The target is a DUF4398 domain-containing protein from Myxococcota, possibly just one domain of it: MPRRHRHRSFLPLVLVALAAAGCAKGPNKNDLYMEGMQIEGDAERGPCKLHYAEGQDAAALSGDQVATCLLRTKEALAKYDEAAAAGLDDVDFQKVRARAKERVERLEAMVAQVRKMERGME

Its site combines a mostly loop segment with a helix and tail near the C-terminus. The starting binder is a 116-residue nanobody: EVQLVESGGGLVQAGGSLGLSCSASGLSVGFSRNGWYRQAPGKQREFVARILILGNTEYADTVKGRFTISRDNAKNTVYLQMNSLKPEDTAVYYCSSINLGGQTYWGQGTLVTVSS

The predicted pose of the binder on its target:
């Protein structure tokens, strides 16, 4: 069978064939977990970071930050979900994944609440 | 007590630029809907720009592309950058904030005069 040396981005089957020499080298479960932790850590230092506003007694997450914080936390959770699908199941991983899921749910509820209130302002 | 204090108004030549500020106390601009409105002599107050609680922005058609609303949550201040100013932009500019409870607050206004 003639082997085609160059393949372009096509259907998943063609991508598997193109990557046959290297597709077994995709991210393993531990790499996926590390990626998720990196995304979550970057989020905590950036869009999820609480700030003191002038005239406020407590640090808060602003409305601008909430949407970005949610997006980055969902990206981290997606990596944890991929790691779980690849077989990662130790206790520490399970705790990290569960906490990320809870954070996503809380942020989604907050965004939904704010959007509902904002519609009522019109 | 909630207070909104506008500043930055003045006289500017047509084609020029001017930045307005709205300093807030007693509420957080980061969790409020903030807006700018203007009222020219003899006219009704009209919408200029707003920034929604989650950060999206909206503009009146007459200022789109020339004006930019923004806020600095750490300074608790809302801004209106006005570029390519025209004589028809002459008005008293008011900032507004609507808190999560639905209460609306207004500033005292700042006069912008654009000369031809």
């Amino acid at each position: 069978m003639p082997r085609r040396h160059r393949h372009r981005s096509f259907l998943p089957l063609v991508l598997v064939a193109l990557a046959a020499a290297g597709c077994a080298k995709g991210p393993n479960k531990n790499d996926l977990y590390m990626e998720g932790m990196q995304i979550e850590g970057d989020a905590e230092r950036g869009p999820c970071k609480l700030h003191y506003a002038e005239g406020q007694d407590a640090a808060a997450l602003s409305g601008d930050q909430v949407a970005t914080c949610l997006l980055r936390t969902k990206e981290a959770l997606a990596k944890y979900d991929e790691a779980a699908a690849a077989g990662l199941d130790d206790v520490d991983f399970q705790k990290v994944r569960a906490r990320a899921k809870e954070r996503v749910e809380r942020l989604e509820a907050m965004v939904a609440q704010v959007r509902k209130m904002e519609r009522g302002m019109e | 007590e909630v207070q909104l204090v506008e500043s930055g108004g003045g006289l500017v030549q047509a084609g020029g630029s001017l930045g307005l500020s709205c300093s807030a106390s007693g509420l957080s601009v980061g969790f409020s809907r903030n807006g700018w409105y203007r009222q020219a002599p003899g006219k009704q107050r009209e919408f200029v720009a707003r920034i929604l609680i989650l950060g999206n922005t909206e503009y009146a058609d007459t200022v789109k592309g020339r004006f930019t609303i923004s806020r600095d949550n750490a300074k608790n201040t809302v801004y209106l950058q006005m570029n390519s100013l025209k004589p028809e932009d002459t008005a008293v500019y008011y900032c507004s904030s609507i808190n999560l409870g639905g209460q609306t607050y207004w500033g005292q206004g700042t006069l912008v005069t654009v000369s031809s």

Numbering is sequential along each chain, not by an antibody scheme, so the site lies within target His51 to Val66 and Met110 to Glu122. Nothing here is measured in a lab: every structure and outcome is computed. Each variant mutates the parent sequence, meaning the best binder so far.

## Variant 1: positions 54 and 55

Upon mutating leucine 54 to arginine and glycine 55 to lysine, the complex is predicted to form far less readily. Binder Leu54 rests against target Gly63, Val114 and Arg115, while Gly55 grazes target Asp64. The variant has no reliable pose, but lost hydrophobic contact and repulsion from Arg115 are plausible causes. The parent sequence stays.

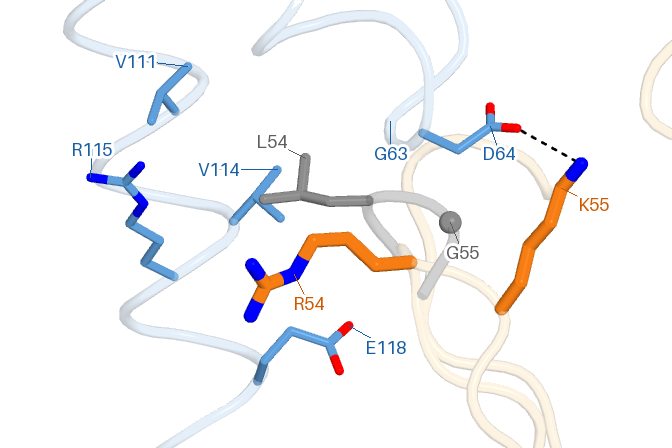
Leucine 54 to arginine and glycine 55 to lysine, with old side chains gray, new ones orange, and target residues including Asp64, Val114 and Arg115 blue. Here and below, any dashes link polar atoms that lie close in one sampled model; the discussion ignores those that don't recur across predictions.

## Variant 2: positions 30 and 55

Glycine 30 to leucine with glycine 55 to histidine gives a large loss in predicted affinity and is dropped. Binder Gly30 shares a backbone hydrogen bond with target Gly63, and Gly55 lies beside target Asp64. Bulky replacements may crowd this loop, though no dependable structure emerges.

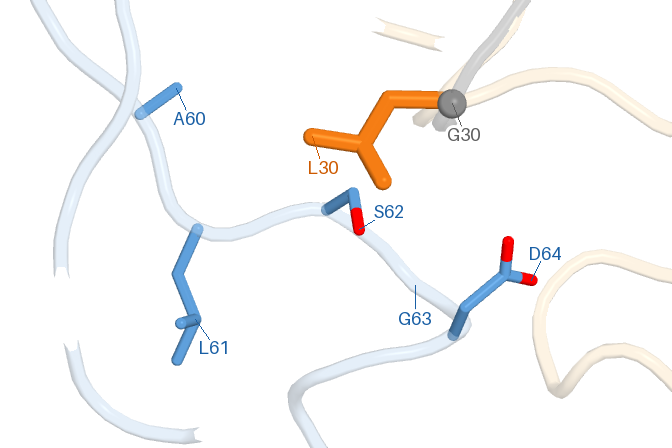
Glycine 30 to leucine, overlaid on the parent pose beside target Ala60 to Asp64.

## Variant 3: positions 28 and 30

Grafting serine 28 to proline and glycine 30 to serine onto the parent sequence improves its modelled grip. In CDR1, Pro28 trades a hydrogen bond to target Gln56 for packing against Gln56 and Ala60. Ser30 keeps the bond to target Gly63 and adds one to the Leu61 backbone.

Elsewhere, binder Gly26 gains a backbone bond with target Glu54, and Phe31 reaches target Met110 and Val114. Binder Arg33 loses its salt bridges to target Glu118 and Glu122, and Leu54 leaves Gly63. Proline may stiffen the loop while the small serine anchors it. Both mutations carry forward.

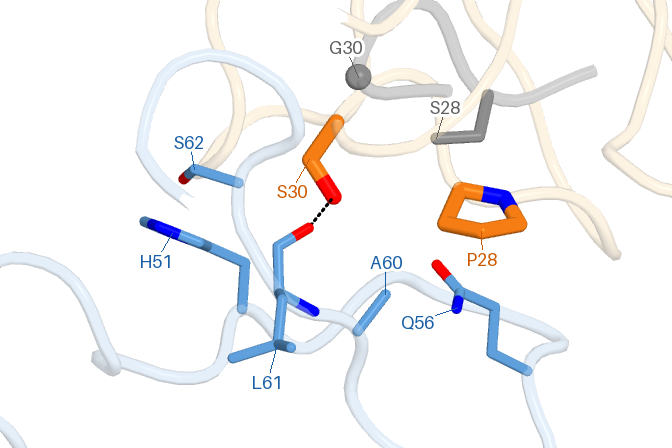
Serine 28 to proline and glycine 30 to serine, with target Gln56, Ala60 and Leu61.

## Variant 4: positions 31 and 33

With phenylalanine 31 to leucine and arginine 33 to serine, the complex is expected to form much less readily. Binder Phe31 bridges the site, touching target Leu61 to Gly63, Val66, Met110 and Val114, while Arg33 lies against target Met121. Smaller side chains probably underfill these spaces. The variant finds no convincing placement and is discarded.

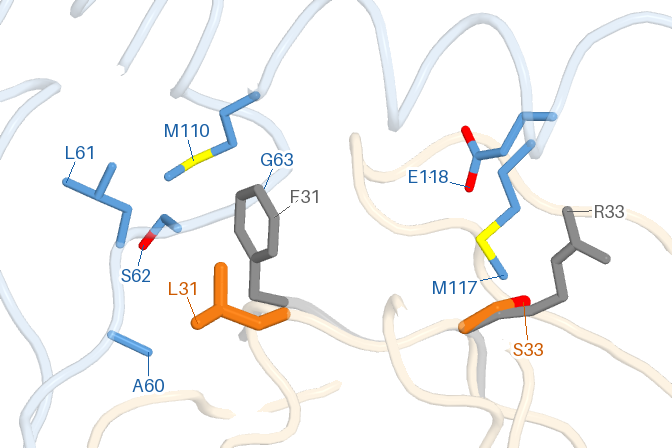
Phenylalanine 31 to leucine and arginine 33 to serine, overlaid on the parent pose near target Leu61, Met110 and Glu118.

## Variant 5: positions 50 and 98

Arginine 50 to tyrosine with isoleucine 98 to arginine gives a gain in predicted affinity. Binder Arg50 has no stable contact, whereas Tyr50 lies against target Met121 and hydrogen bonds to its backbone. Binder Leu52 now reaches Met121 too. In CDR3, Arg98 touches target Met117 as isoleucine does. Aromatic rings suit methionine, which suggests tyrosine as the cause, but neither mutation is tested alone. Both are kept.

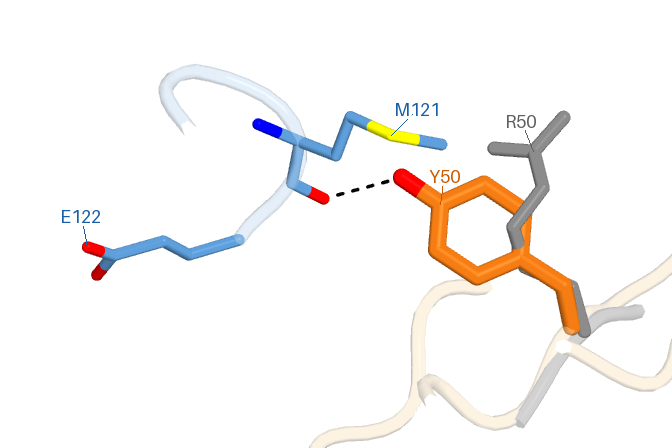
Arginine 50 to tyrosine, with target Met121 and Glu122.

## Variant 6: positions 33 and 103

Adding arginine 33 to glutamine and glutamine 103 to glutamate tightens the predicted grip. Where binder Arg33 touches only target Met121, Gln33 also meets Met117 and hydrogen bonds to Glu118, so the shorter, neutral side chain appears to fit this helix better. Binder Ile53 gains contact with target Gly63. Position 103 has no lasting contact before or after, leaving its contribution unclear. This becomes the parent sequence.

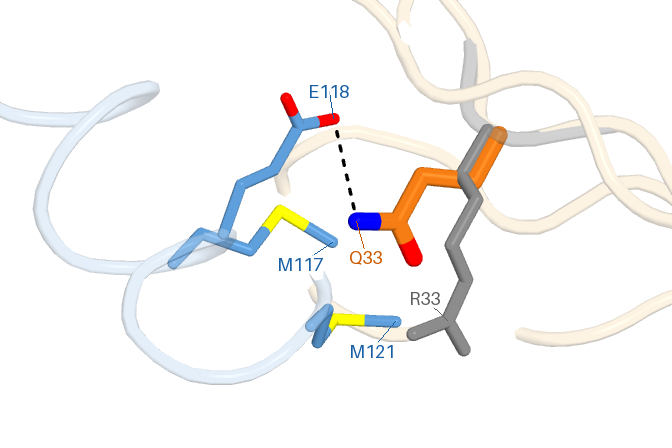
Arginine 33 to glutamine, with target Met117, Glu118 and Met121.

## Variant 7: positions 53 and 100

Upon mutating isoleucine 53 to glycine and leucine 100 to isoleucine, the modelled complex forms far less readily. Binder Ile53 sits against target Gly63 and Val114, with its backbone bonded to Asp64 and Glu118. Binder Leu100 covers target Gln113 and Val114. Glycine may leave a gap and slacken CDR2, while isoleucine's branching may fit the helix poorly. No clear pose results, and neither is kept.

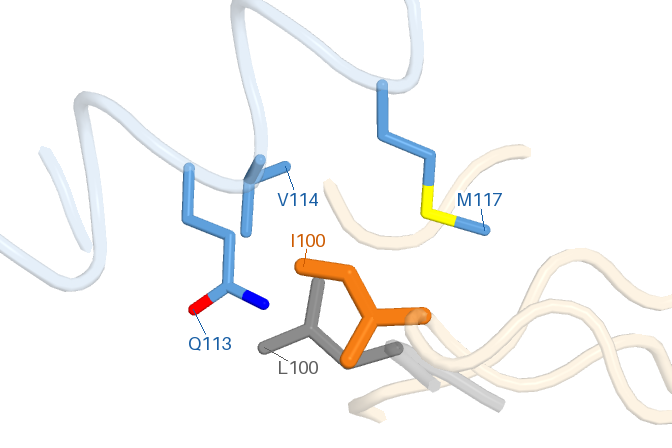
Leucine 100 to isoleucine, overlaid on the parent pose by target Gln113, Val114 and Met117.

## Variant 8: positions 33 and 53

Glutamine 33 to arginine with isoleucine 53 to methionine brings a steep loss in computed affinity and is set aside. The pose is uncertain. The reversion probably forfeits the Gln33 bond to target Glu118, but earlier parents accommodate arginine, so suspicion falls more on flexible methionine replacing compact isoleucine against target Val114.

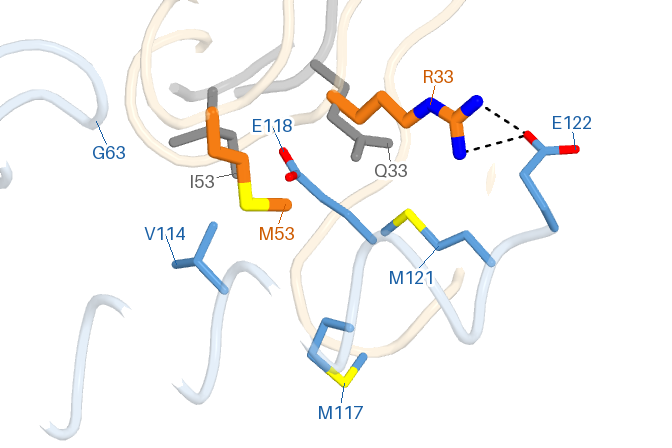
Glutamine 33 to arginine and isoleucine 53 to methionine, with target Val114, Glu118 and Met121.

## Variant 9: positions 54 and 56

Grafting on leucine 54 to tyrosine and asparagine 56 to methionine greatly loosens the predicted grip. Binder Leu54 touches target Val114 and bonds through its backbone to Glu118, while Asn56 only brushes target Glu122. A ring may be too bulky at 54, though no trustworthy pose confirms it. The parent sequence stands.

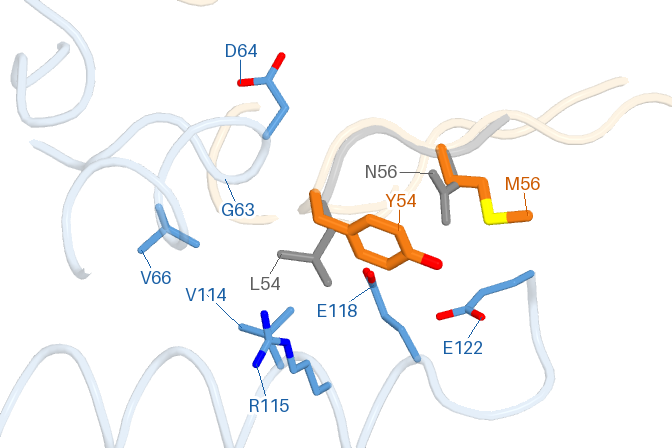
Leucine 54 to tyrosine and asparagine 56 to methionine, overlaid on the parent pose near target Val114, Glu118 and Glu122.

## Variant 10: positions 53 and 100

After isoleucine 53 to asparagine and leucine 100 to methionine, the complex is predicted to form much less readily. Both original residues contact target Val114, a nonpolar surface that likely suits asparagine's amide poorly. Methionine's share cannot be separated. The variant lacks a settled pose and is dropped.

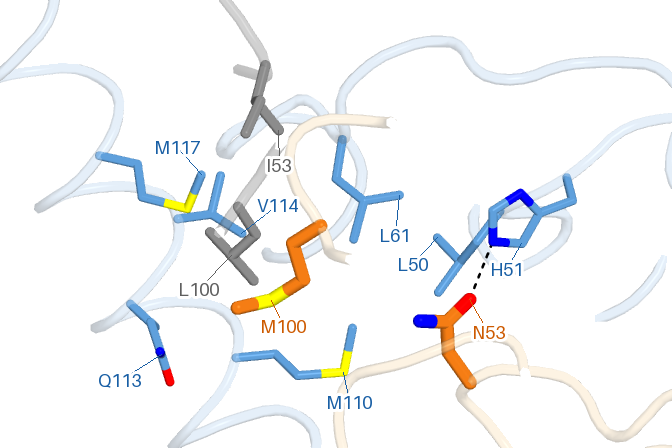
Isoleucine 53 to asparagine and leucine 100 to methionine, with target Met110, Gln113 and Val114.

## Variant 11: positions 31 and 53

Phenylalanine 31 to threonine with isoleucine 53 to histidine shows a large loss in expected affinity and is rejected. Binder Phe31 and Ile53 both span target Gly63 and Val114. More polar replacements presumably disrupt this hydrophobic core, and the binder can no longer be placed reliably.

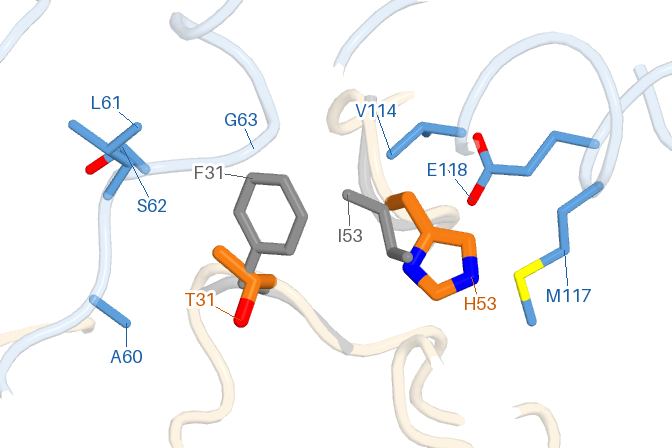
Phenylalanine 31 to threonine and isoleucine 53 to histidine, overlaid on the parent pose by target Leu61, Gly63 and Val114.

## Variant 12: positions 52 and 54

Introducing leucine 52 to glutamine and leucine 54 to phenylalanine sharply weakens the modelled grip. Binder Leu52 leans on target Glu118 and Met121, a contact that polar glutamine may compromise. Phenylalanine, like tyrosine, may crowd target Val114. No credible pose emerges, and neither mutation is retained.

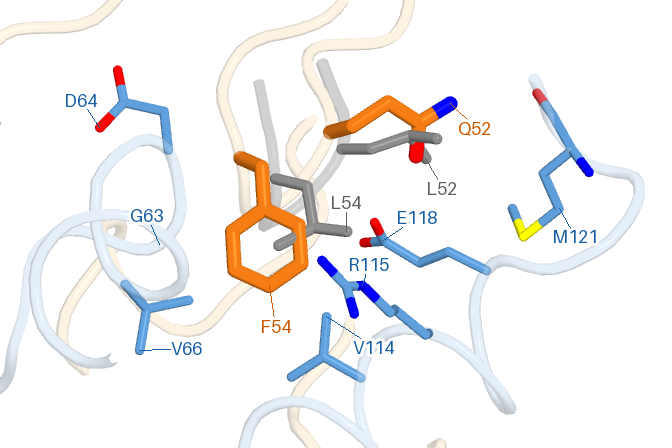
Leucine 52 to glutamine and leucine 54 to phenylalanine, overlaid on the parent pose near target Val114, Glu118 and Met121.

## Variant 13: positions 28 and 98

Upon mutating proline 28 to aspartate and arginine 98 to isoleucine, the computed complex forms far less readily. The binder docks differently: Asp28 holds no stable contact in place of proline's with target Gln56 and Ala60, and residue 98 moves from target Met117 to target Tyr52. Since earlier parents tolerate Ile98, the change at 28 is the likelier cause. The parent sequence is unchanged.

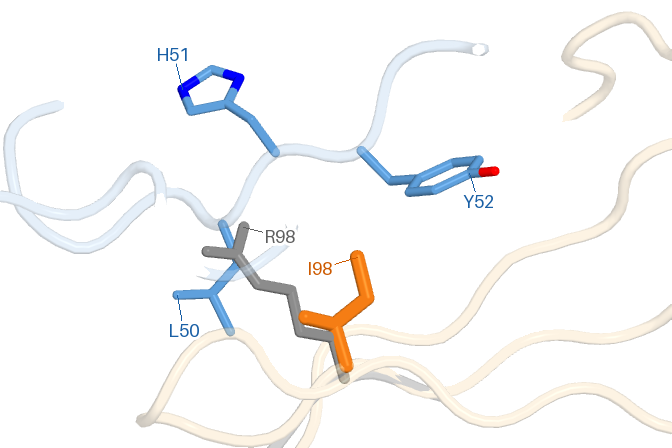
Arginine 98 to isoleucine, with the old binder overlaid on the new pose by target Leu50, His51 and Tyr52.

## Variant 14: positions 50 and 53

Tyrosine 50 to valine with isoleucine 53 to arginine gives a heavy loss in predicted affinity and is discarded. Valine lacks the reach and hydroxyl for tyrosine's bond to target Met121, and arginine would put a long, charged chain against target Val114. Without a firm pose, either could be responsible.

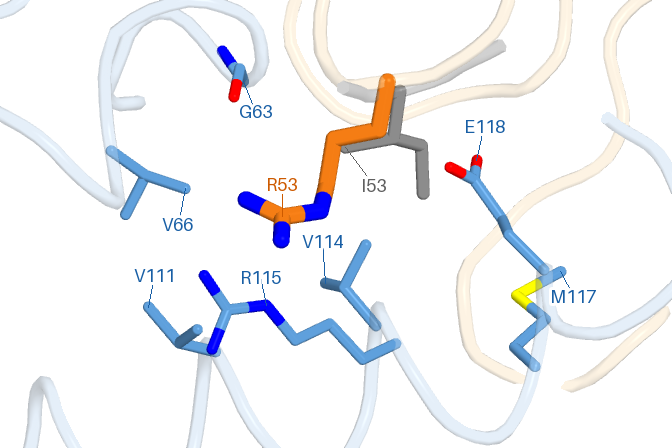
Isoleucine 53 to arginine, overlaid on the parent pose among target Gly63, Val114, Arg115 and Glu118.

## Variant 15: positions 53 and 100

Grafting on isoleucine 53 to threonine and leucine 100 to glycine severely loosens the expected grip. Threonine keeps isoleucine's branching but is smaller and polar, and glycine removes the side chain covering target Gln113 and Val114. Both probably uncover Val114, although the pose is unresolved. Neither carries forward.

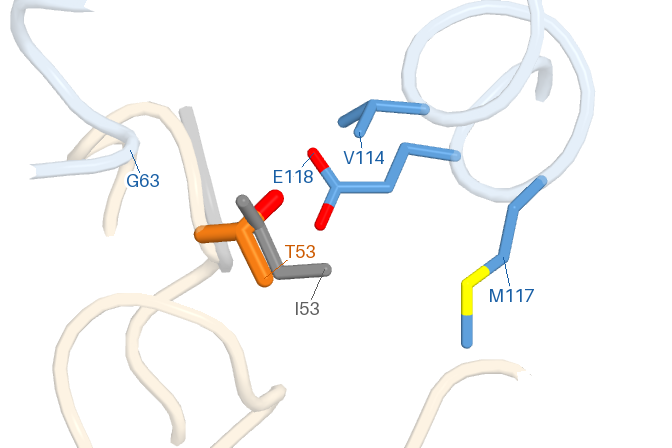
Isoleucine 53 to threonine, overlaid on the parent pose by target Gly63, Val114 and Glu118.

## Variant 16: positions 26 and 56

With glycine 26 to serine and asparagine 56 to tyrosine, the complex is predicted to form far less readily. Binder Gly26 may need glycine's backbone freedom to bond with target Glu54, while Asn56 merely skims target Glu122. These sparse contacts do not readily explain so large a loss. The variant has no dependable pose and is dropped.

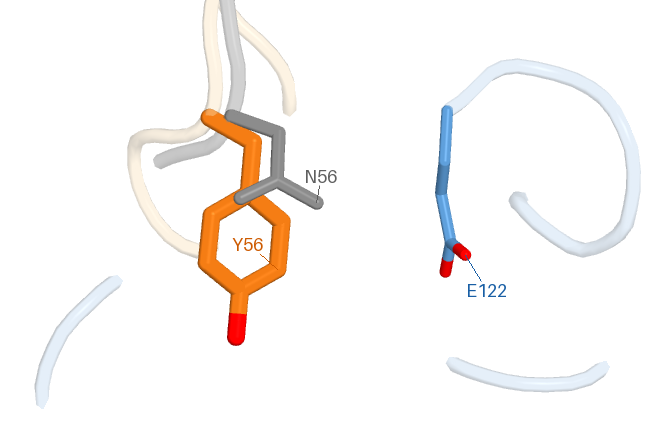
Asparagine 56 to tyrosine, overlaid on the parent pose beside target Glu122.

## What the target favors

The best design is variant 6, carrying Pro28, Ser30, Gln33, Tyr50, Arg98 and Glu103. It is predicted to bind far better than the start, with moderate confidence in its interface. Its sequence is: EVQLVESGGGLVQAGGSLGLSCSASGLPVSFSQNGWYRQAPGKQREFVAYILILGNTEYADTVKGRFTISRDNAKNTVYLQMNSLKPEDTAVYYCSSRNLGGETYWGQGTLVTVSS

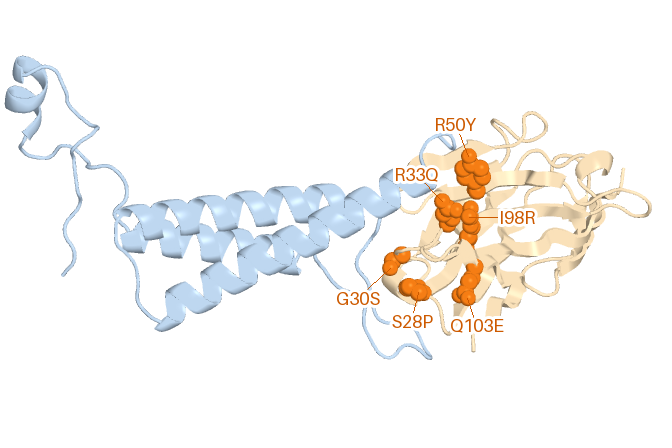
The final complex, with the target pale blue, the binder pale orange and side chains that differ from the start as orange spheres.

The predictions favor a hydrophobic core joining the target's loop and helix: aromatic Phe31 and branched Ile53 from the binder, with Leu54 and Leu100 closing around target Val114. Along the target loop, they favor a CDR1 with Gly26, Pro28 and Ser30 for packing and backbone hydrogen bonds, supported by framework Asn73 and Asn76. Around target Met117, Glu118 and Met121, they favor Gln33 and Tyr50, which both pack and hydrogen bond, alongside Leu52 and Arg98. The starting salt bridges to the target's glutamates appear dispensable.

The predictions disfavor shrinking binder residue 31, replacing Ile53, placing rings or positive charge at 54, and adding bulk at 55 or 56. Because all mutations come in pairs, each single-position preference remains an inference.